The starting design is a 119-residue nanobody (VHH) against an FeS cluster biogenesis domain-containing protein from Bacillales.

Target: MNSETYIDFIFARKAADSGFSQEIDSLLAELFPSKRISWYLDEKVSEGADVVIAEIKGMSPFQNEDEAIEFIEQRAGDTFWEYLQGYKIFIYPNKRGCGSCGTH

Starting design: EVQLVESGGGVVQPGGSLRLSCAASGFIFGYSGMSWVRQAPGKGPEWVSSINGNESNILYADSVKGRFTISRDNSKNTLYLQMNSLRPEDTALYYCAKEGPRNRTLEYSSQGTLVTVSS

In silico complex, binder last:
């Protein structure tokens, strides 16, 4: 079953010279190896902190938010969790299963 | 630092209503799940209700379904619990809790707000 999947992550660390978006991109590439999942990163500057908002979208087998969270918990490493401040997850299961089946 | 401050508790007769509030700071409120947990005298903590950041998943303990309503206002960083048809067994110290991102562990205030339902 394919589900339209939208995930927002907020990542933060103490401000440093550079490279936070590149580091987040690498972490997301490890977490989501599927080519049906993509993201874009929105860098924010905050006093004393580097902040990246990651907007992930694509198609996944997740049936609900809990399945997505379990997947992340099983695959993500300590650095991901150190940076992650929170998330929003929206899963819209596709009940049809076939885009051209022509039923009803 | 995560700070959660509960308010709205008090003494009420059976069948009455109360609305609890939880003011949150020190984290990005709309990206965290939130819960209400209560602890009656001499008992362990009991989960009451939870709501995720985008409000798409709202859950209640069987003991409060139909009587309690959880809500949040992400623009005010505030969590609410509307408690109707209160019963003596709802008497407890009520805490709000932030759901941590890893393993969805709960972080509690040490204060809480006391609800007493007495005839």
């Amino acid at each position: 079953m394919n589900s339209e999947t939208y995930i927002d992550f907020i990542f933060a660390r103490k401000a440093a010279d550079s490279g936070f978006s590149q580091e987040i991109d690498s972490l997301l590439a490890e977490l989501f190896p599927s080519k049906r999942i993509s993201w874009y990163l929105d860098e924010k500057v905050s006093e004393g902190a580097d902040v990246v908002i990651a907007e992930i979208k694509g198609m996944s087998p997740f049936q609900n938010e809990d399945e997505a969270i379990e997947f992340i918990e099983q695959r993500a490493g300590d650095t991901f969790w150190e940076y992650l401040q929170g998330y929003k997850i929206f899963i819209y299961p596709n009940k049809r299963g076939c885009g051209s089946c022509g039923t009803h | 630092e995560v700070q959660l401050v509960e308010s709205g508790g008090g003494v009420v007769q059976p069948g009455g209503s109360l609305r609890l509030s939880c003011a949150a700071s020190g984290f990005i409120f709309g990206y965290s799940g939130m819960s209400w947990v209560r602890q009656a005298p001499g008992k362990g903590p009991e989960w009451v209700s939870s709501i995720n950041g985008n409000e798409s998943n709202i859950l209640y303990a069987d003991s409060v379904k139909g009587r309690f309503t959880i809500s949040r206002d992400n623009s005010k960083n505030t969590l609410y619990l509307q408690m109707n048809s209160l019963r003596p067994e709802d008497t407890a110290l009520y805490y709000c809790a932030k759901e941590g991102p890893r393993n969805r562990t709960l972080e509690y205030s040490s204060q809480g707000t006391l609800v007493t339902v007495s005839s």

Numbering is sequential along each chain, not by an antibody scheme. All structures and effects on binding come from computation rather than experiment.

On the target's strands, binder I28 rests on I10, while binder Y31 and N54 hydrogen-bond to the backbone at Y87 and I89. Binder P101 lies against target L84 and Y87. On the helices, binder N52 and N103 hydrogen-bond to target E65 and E73, and binder R102 and R104 form salt bridges with target D78 and D66. Substitutions are always in the binder and are made on the template, the best design so far.

## Design 1

G30->D/Y31->Q changes a glycine that grazes target K88 and a tyrosine lying across target D8, I10, G86, Y87 and K88. Grafting the pair onto the template loosens its predicted grip. No reliable pose emerges. Losing the aromatic ring is a plausible cause, though the substitutions are not separated.

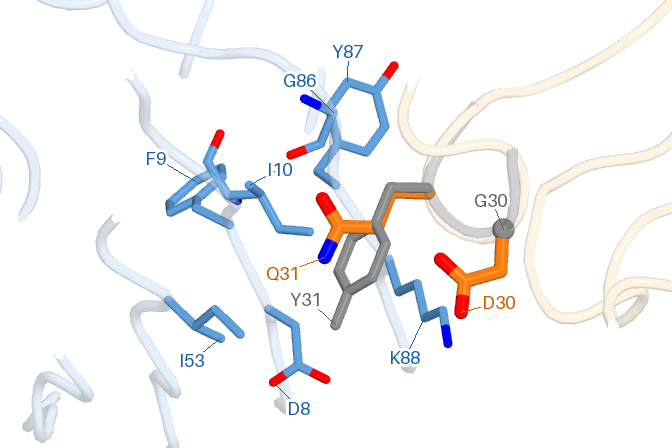
Y31->Q/G30->D laid onto the template's pose, with old side chains gray, new ones orange and target residues, including I10, Y87 and K88, blue. The close-ups each come from a single predicted structure, whose polar contacts are dashed; the text follows the consensus of the predictions, so the two can differ.

## Design 2

G30->D/P101->A/N103->S alters the glycine near target K88, the proline on target L84 and Y87, and the asparagine bonded to target E73. The result is a predicted regression from the template. The binder cannot be placed with confidence, so contacts offer no explanation.

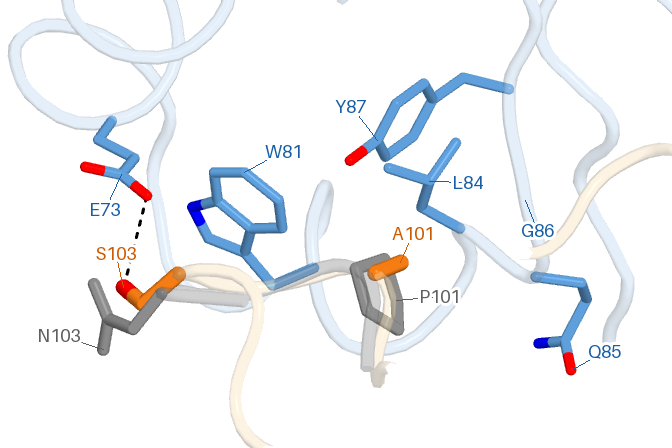
P101->A/N103->S beside target E73, L84 and Y87.

## Design 3

I28->F enlarges the side chain resting on target I10. The modeled complex suggests much tighter binding, and this becomes the template. F28 keeps target I10 and adds Q85, probably because a broad ring covers more of the strand surface than a branched chain can.

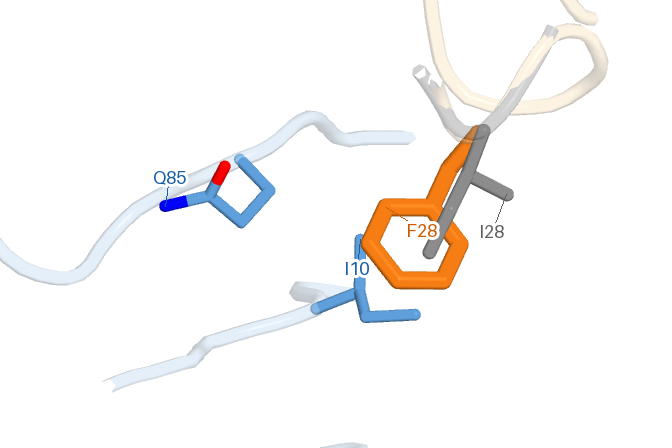
I28->F beside target I10 and Q85.

## Design 4

G53->A/E55->G/G100->N changes residues with no lasting target contact. Predicted affinity is higher than the template's, and all three carry forward. A53 brushes target Y87 and K88, G55 and N100 stay clear, and binder N103 loses its backbone hydrogen bond to target E73. These contacts do not account for the gain.

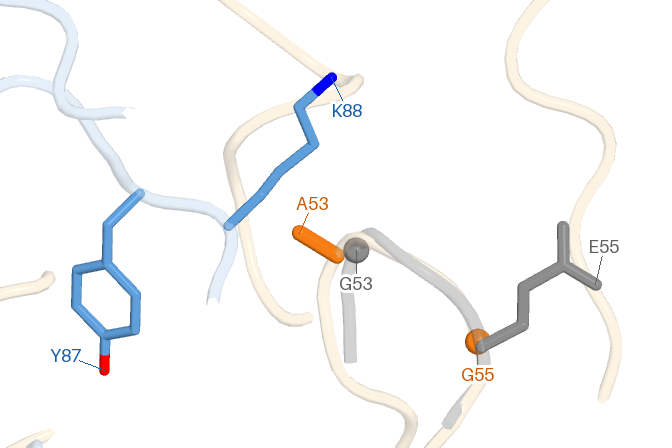
G53->A/E55->G with target Y87 and K88.

## Design 5

Y31->F/P101->M/N103->D replaces the tyrosine on the target's strands, the proline against target L84 and Y87, and the asparagine now just skimming target E73. Per the model, affinity probably falls sharply. With the pose uncertain, the missing hydroxyl, the lost proline ring and a negative charge near target E73 all remain possible causes.

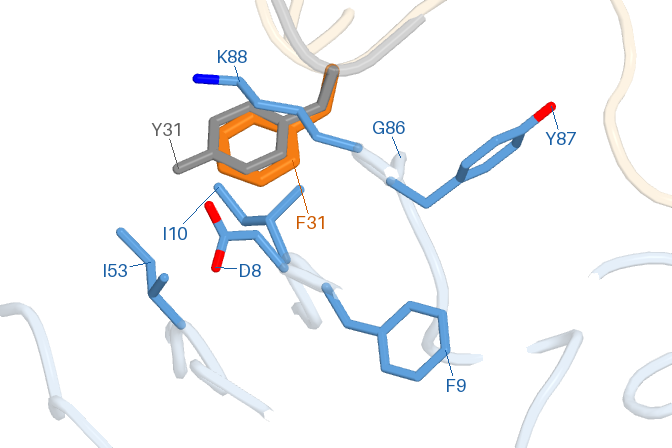
Y31->F among target D8, I10, Y87 and K88.

## Design 6

F28->I/S56->N/P101->L changes the ring on target I10 and Q85, a serine grazing target E65, and the proline on target L84 and Y87. Adding these to the template greatly weakens its predicted hold. I28 keeps the same partners, N56 brushes target F90, and L101 adds target Q85 and G86, but binder N54 loses its hydrogen bond to target I89. The wider contact at 101 may come with a poorer fit overall.

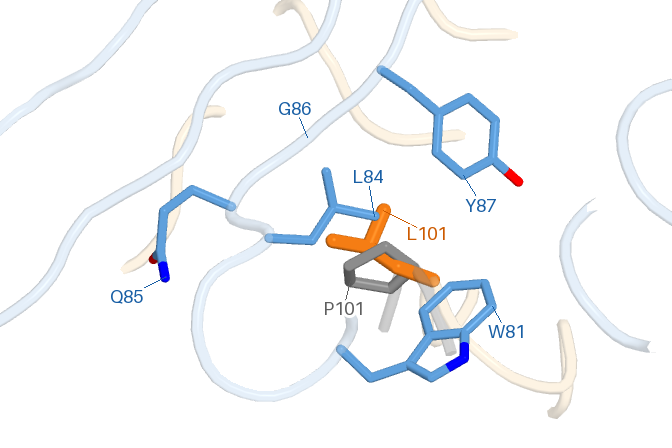
P101->L against target L84, Q85, G86 and Y87.

## Design 7

G30->D/G55->E puts acids at a position bordering target K88 and at one with no steady contact. This is a predicted improvement, and it becomes the template. D30 still only grazes target K88, and E55, the starting residue again, stays clear. Longer-range attraction to the lysine might help, but the contacts show no clear cause.

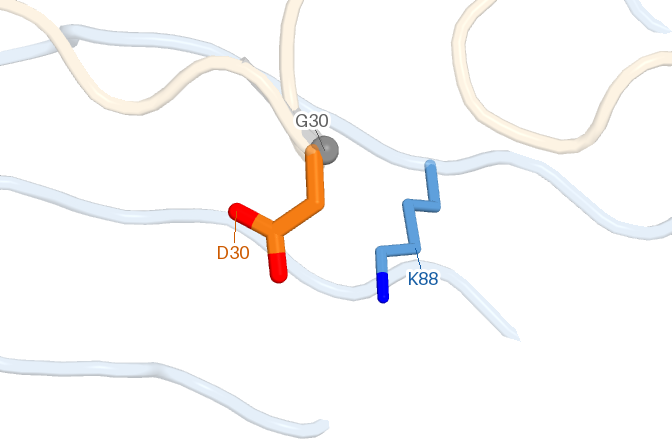
G30->D near target K88.

## Design 8

F28->I/D30->P/A53->D replaces the ring, which now covers target I10, V51 and Q85, the aspartate near target K88, and the alanine near target Y87 and K88. Modeling suggests far looser binding than the template's. There is no dependable pose. Besides the loss of the ring, proline could distort the loop, and aspartate may be costly to bury at 53.

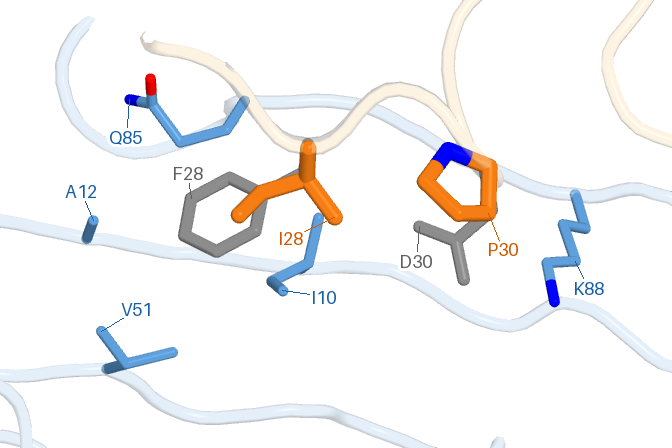
F28->I/D30->P laid onto the template's pose, with target I10, V51, Q85 and K88.

## Design 9

F28->I alone removes the ring from target I10, V51 and Q85. This variant's predicted affinity is lower than the template's. I28 retains target I10 and Q85 but misses V51. As in design 3, phenylalanine's greater reach seems to suit this largely nonpolar patch.

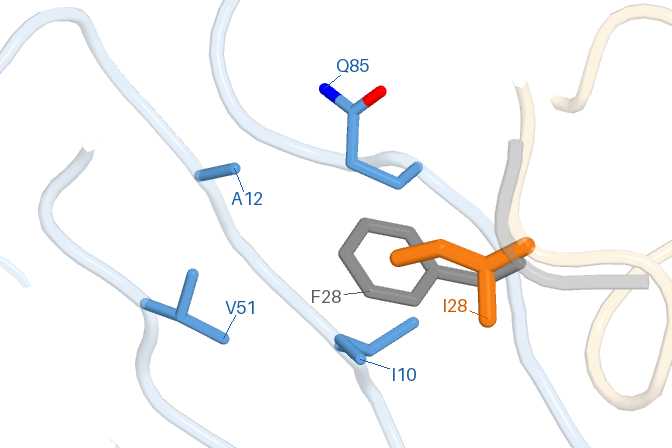
F28->I with target I10, A12, V51 and Q85.

## Design 10

P101->V/R102->F changes the proline, now on target L84, Q85 and Y87, and the arginine that pairs with target D78 and leans on W81. The model indicates that affinity probably drops a long way. V101 loses target Q85, while F102 keeps target W81 but cannot form the salt bridge. Arginine likely fits because it offers both a charge and a surface for tryptophan, although either substitution could drive the loss.

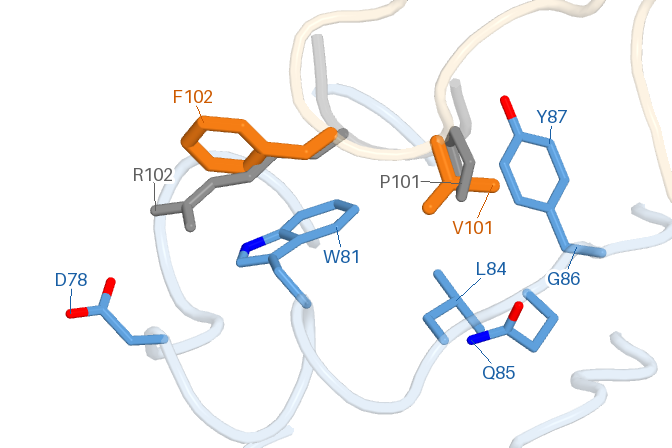
P101->V/R102->F with target D78, W81, L84 and Y87.

## Design 11

D30->G/Y31->F/P101->L alters the aspartate by target K88, the tyrosine spanning the target's strands, and the proline on target L84, Q85 and Y87. Grafted onto the template, they loosen its computed grip considerably. Yet G30 still skims target K88, F31 keeps the tyrosine's contacts, backbone hydrogen bond included, and L101 adds target G86. The contacts leave this loss unexplained, though the hydroxyl, the charge or proline's stiffness may matter.

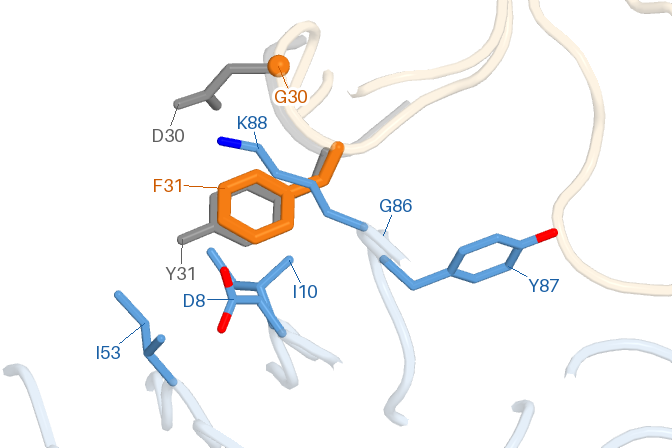
Y31->F/D30->G with target D8, I10, Y87 and K88.

## Design 12

R104->F replaces the arginine that pairs with target D66 and rests on I69. The prediction is a large regression from the template. F104 still meets target I69, but the salt bridge is gone. As the only substitution, it suggests that nonpolar contact cannot stand in for positive charge on this acidic helix.

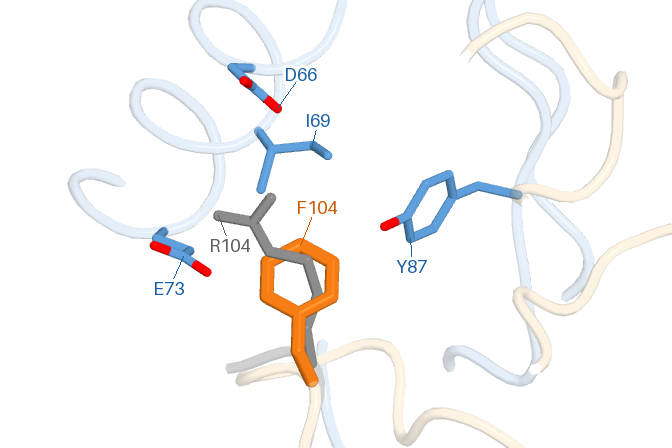
R104->F beside target D66, I69 and E73.

## Design 13

F28->T/N54->S/R102->S shortens the ring on target I10, V51 and Q85, the asparagine on target I89 and F90, and the arginine on target D78 and W81. The modeled complex points to much weaker binding than the template's. T28 holds only target I10, and S102 loses target D78 and scarcely reaches W81, whereas S54 preserves the asparagine's contacts. Binder P101 also leaves target Y87, and binder R104 leaves target D66 and I69. A new salt bridge from binder D30 to target K88 apparently cannot offset such widespread losses.

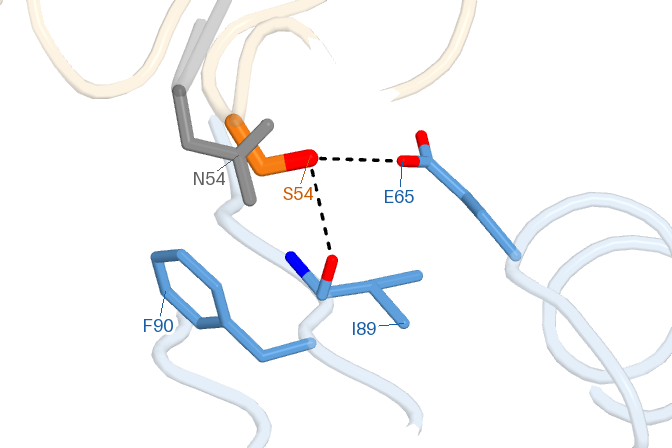
N54->S with target E65, I89 and F90.

## Design 14

F28->L/Y31->I/N103->K swaps both aromatics around target I10 for aliphatic residues and replaces the asparagine at the edge of target E73. Expected affinity is far below the template's. The model settles on no trustworthy pose, but the result fits a preference for rings over the strands.

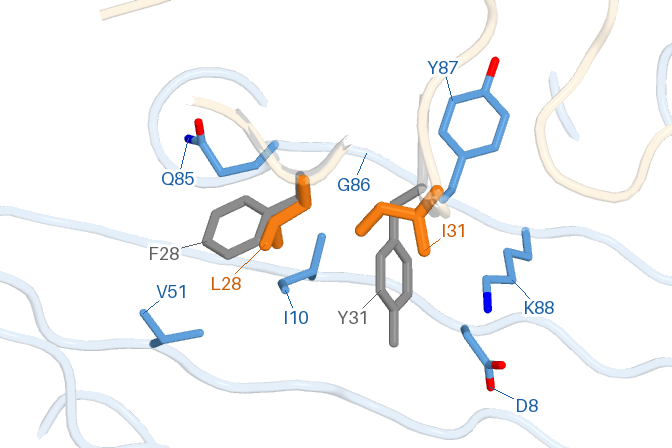
Y31->I/F28->L laid onto the template's pose, with target I10, V51, Y87 and K88.

## Design 15

S56->Y/R102->I changes the serine grazing target E65 and the arginine on target D78 and W81. By the model's estimate, the pair probably lowers affinity a great deal. Y56 gains contact with target F90, and I102 stays on target W81 without a salt bridge. As in designs 10 and 13, the missing charge is a likely contributor.

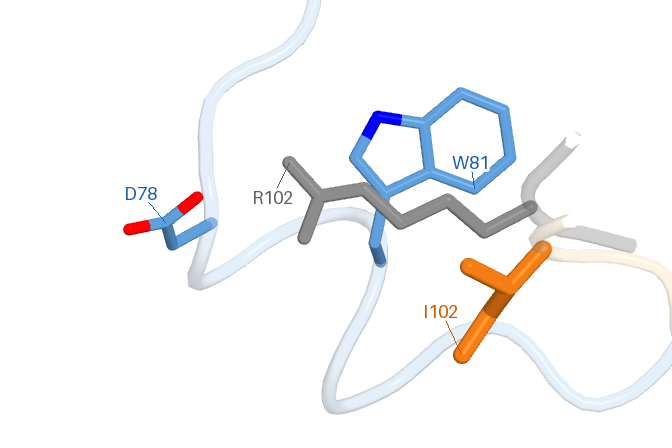
R102->I beside target D78 and W81.

## Design 16

N54->F/N57->H replaces the asparagine that bonds to the backbone of target I89 and rests on F90, plus another that brushes target E65. On the template, these substitutions markedly weaken the predicted grip. F54 lies against target K88 and F90 with no hydrogen bond, and H57 has no lasting contact. The target's exposed backbone probably favors a polar partner.

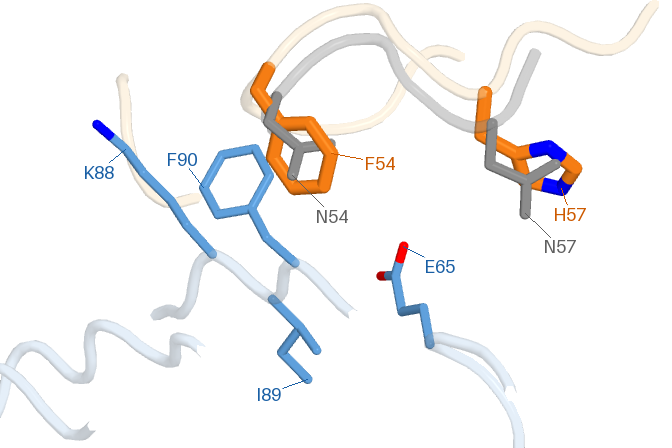
N54->F/N57->H with target E65, K88, I89 and F90.

## Design 17

F28->L/D30->Q/N54->F alters the ring on target I10, V51 and Q85, the aspartate near target K88, and the asparagine on target I89 and F90. The computed result is a steep step down from the template. The binder shifts: L28 moves to target E47 and A49, Q30 hydrogen-bonds to target S46, and F54 covers target D8, I10, Y87 and K88. Binder Y31 gains target V51 but loses G86 and Y87, including the backbone bond. The new ring may compete for the tyrosine's site.

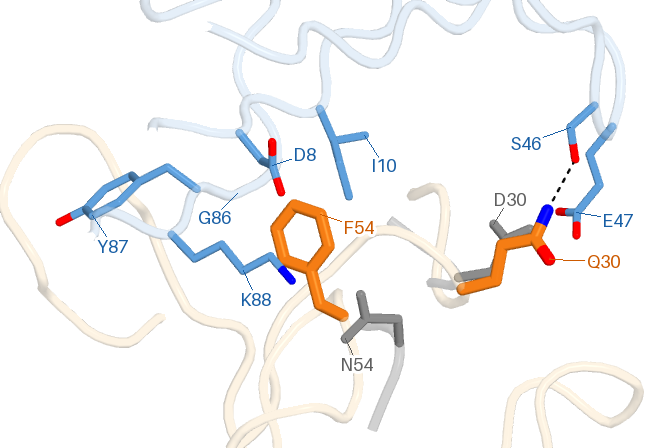
N54->F/D30->Q, with the template laid onto the new pose, near target D8, I10, S46 and Y87.

## Design 18

P101->Y/N103->K puts larger residues in place of the proline on target L84, Q85 and Y87 and the asparagine near target E73. Per the model, affinity probably ends up far below the template's. No convincing pose is found, so crowding by the tyrosine is only a guess.

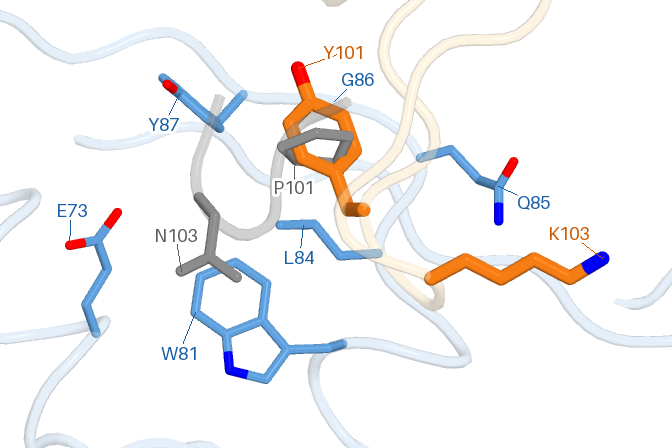
P101->Y/N103->K with target E73, W81, L84 and Y87.

## The best design and what the target favors

Design 7 ranks highest, with predicted binding far better than the starting design's. It differs from the start by I28->F/G30->D/G53->A/G100->N.

Final sequence: EVQLVESGGGVVQPGGSLRLSCAASGFFFDYSGMSWVRQAPGKGPEWVSSINANESNILYADSVKGRFTISRDNSKNTLYLQMNSLRPEDTALYYCAKENPRNRTLEYSSQGTLVTVSS

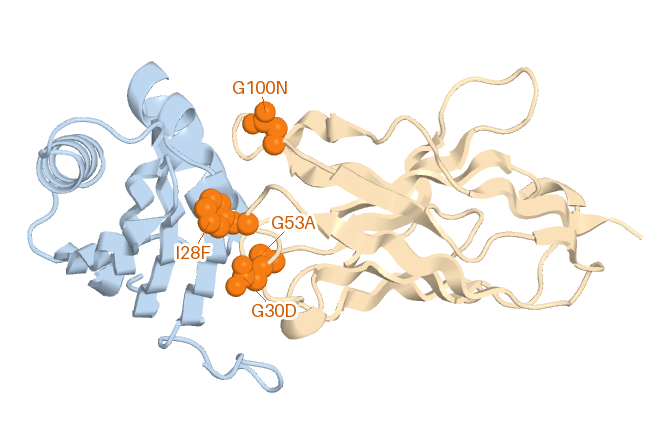
The whole final complex, with the target pale blue, the binder pale orange and side chains that differ from the start as orange spheres.

Over the strands, the predictions favor aromatic residues: phenylalanine at binder 28 on target I10, V51 and Q85, and tyrosine at binder 31, paired backbone to backbone with target Y87. Binder 54 appears to need a small polar side chain that can bond to the backbone of target I89, and binder 101 a compact proline against target L84, Q85 and Y87.

Along the acidic helices, they favor arginine at binder 102 and 104, each combining a salt bridge (target D78, D66) with nonpolar contact (target W81, I69). Binder N52 keeps its hydrogen bond to target E65 but is never varied. The evidence is firmest at 28 and 104, the only positions changed alone. Binder D30, A53 and N100 arrive in favorable combinations with little or no direct contact.

The predictions argue against shrinking the aromatics, trading either arginine for an uncharged residue, placing a bulky ring at 54 or replacing P101, even where the new side chain touches more of the target.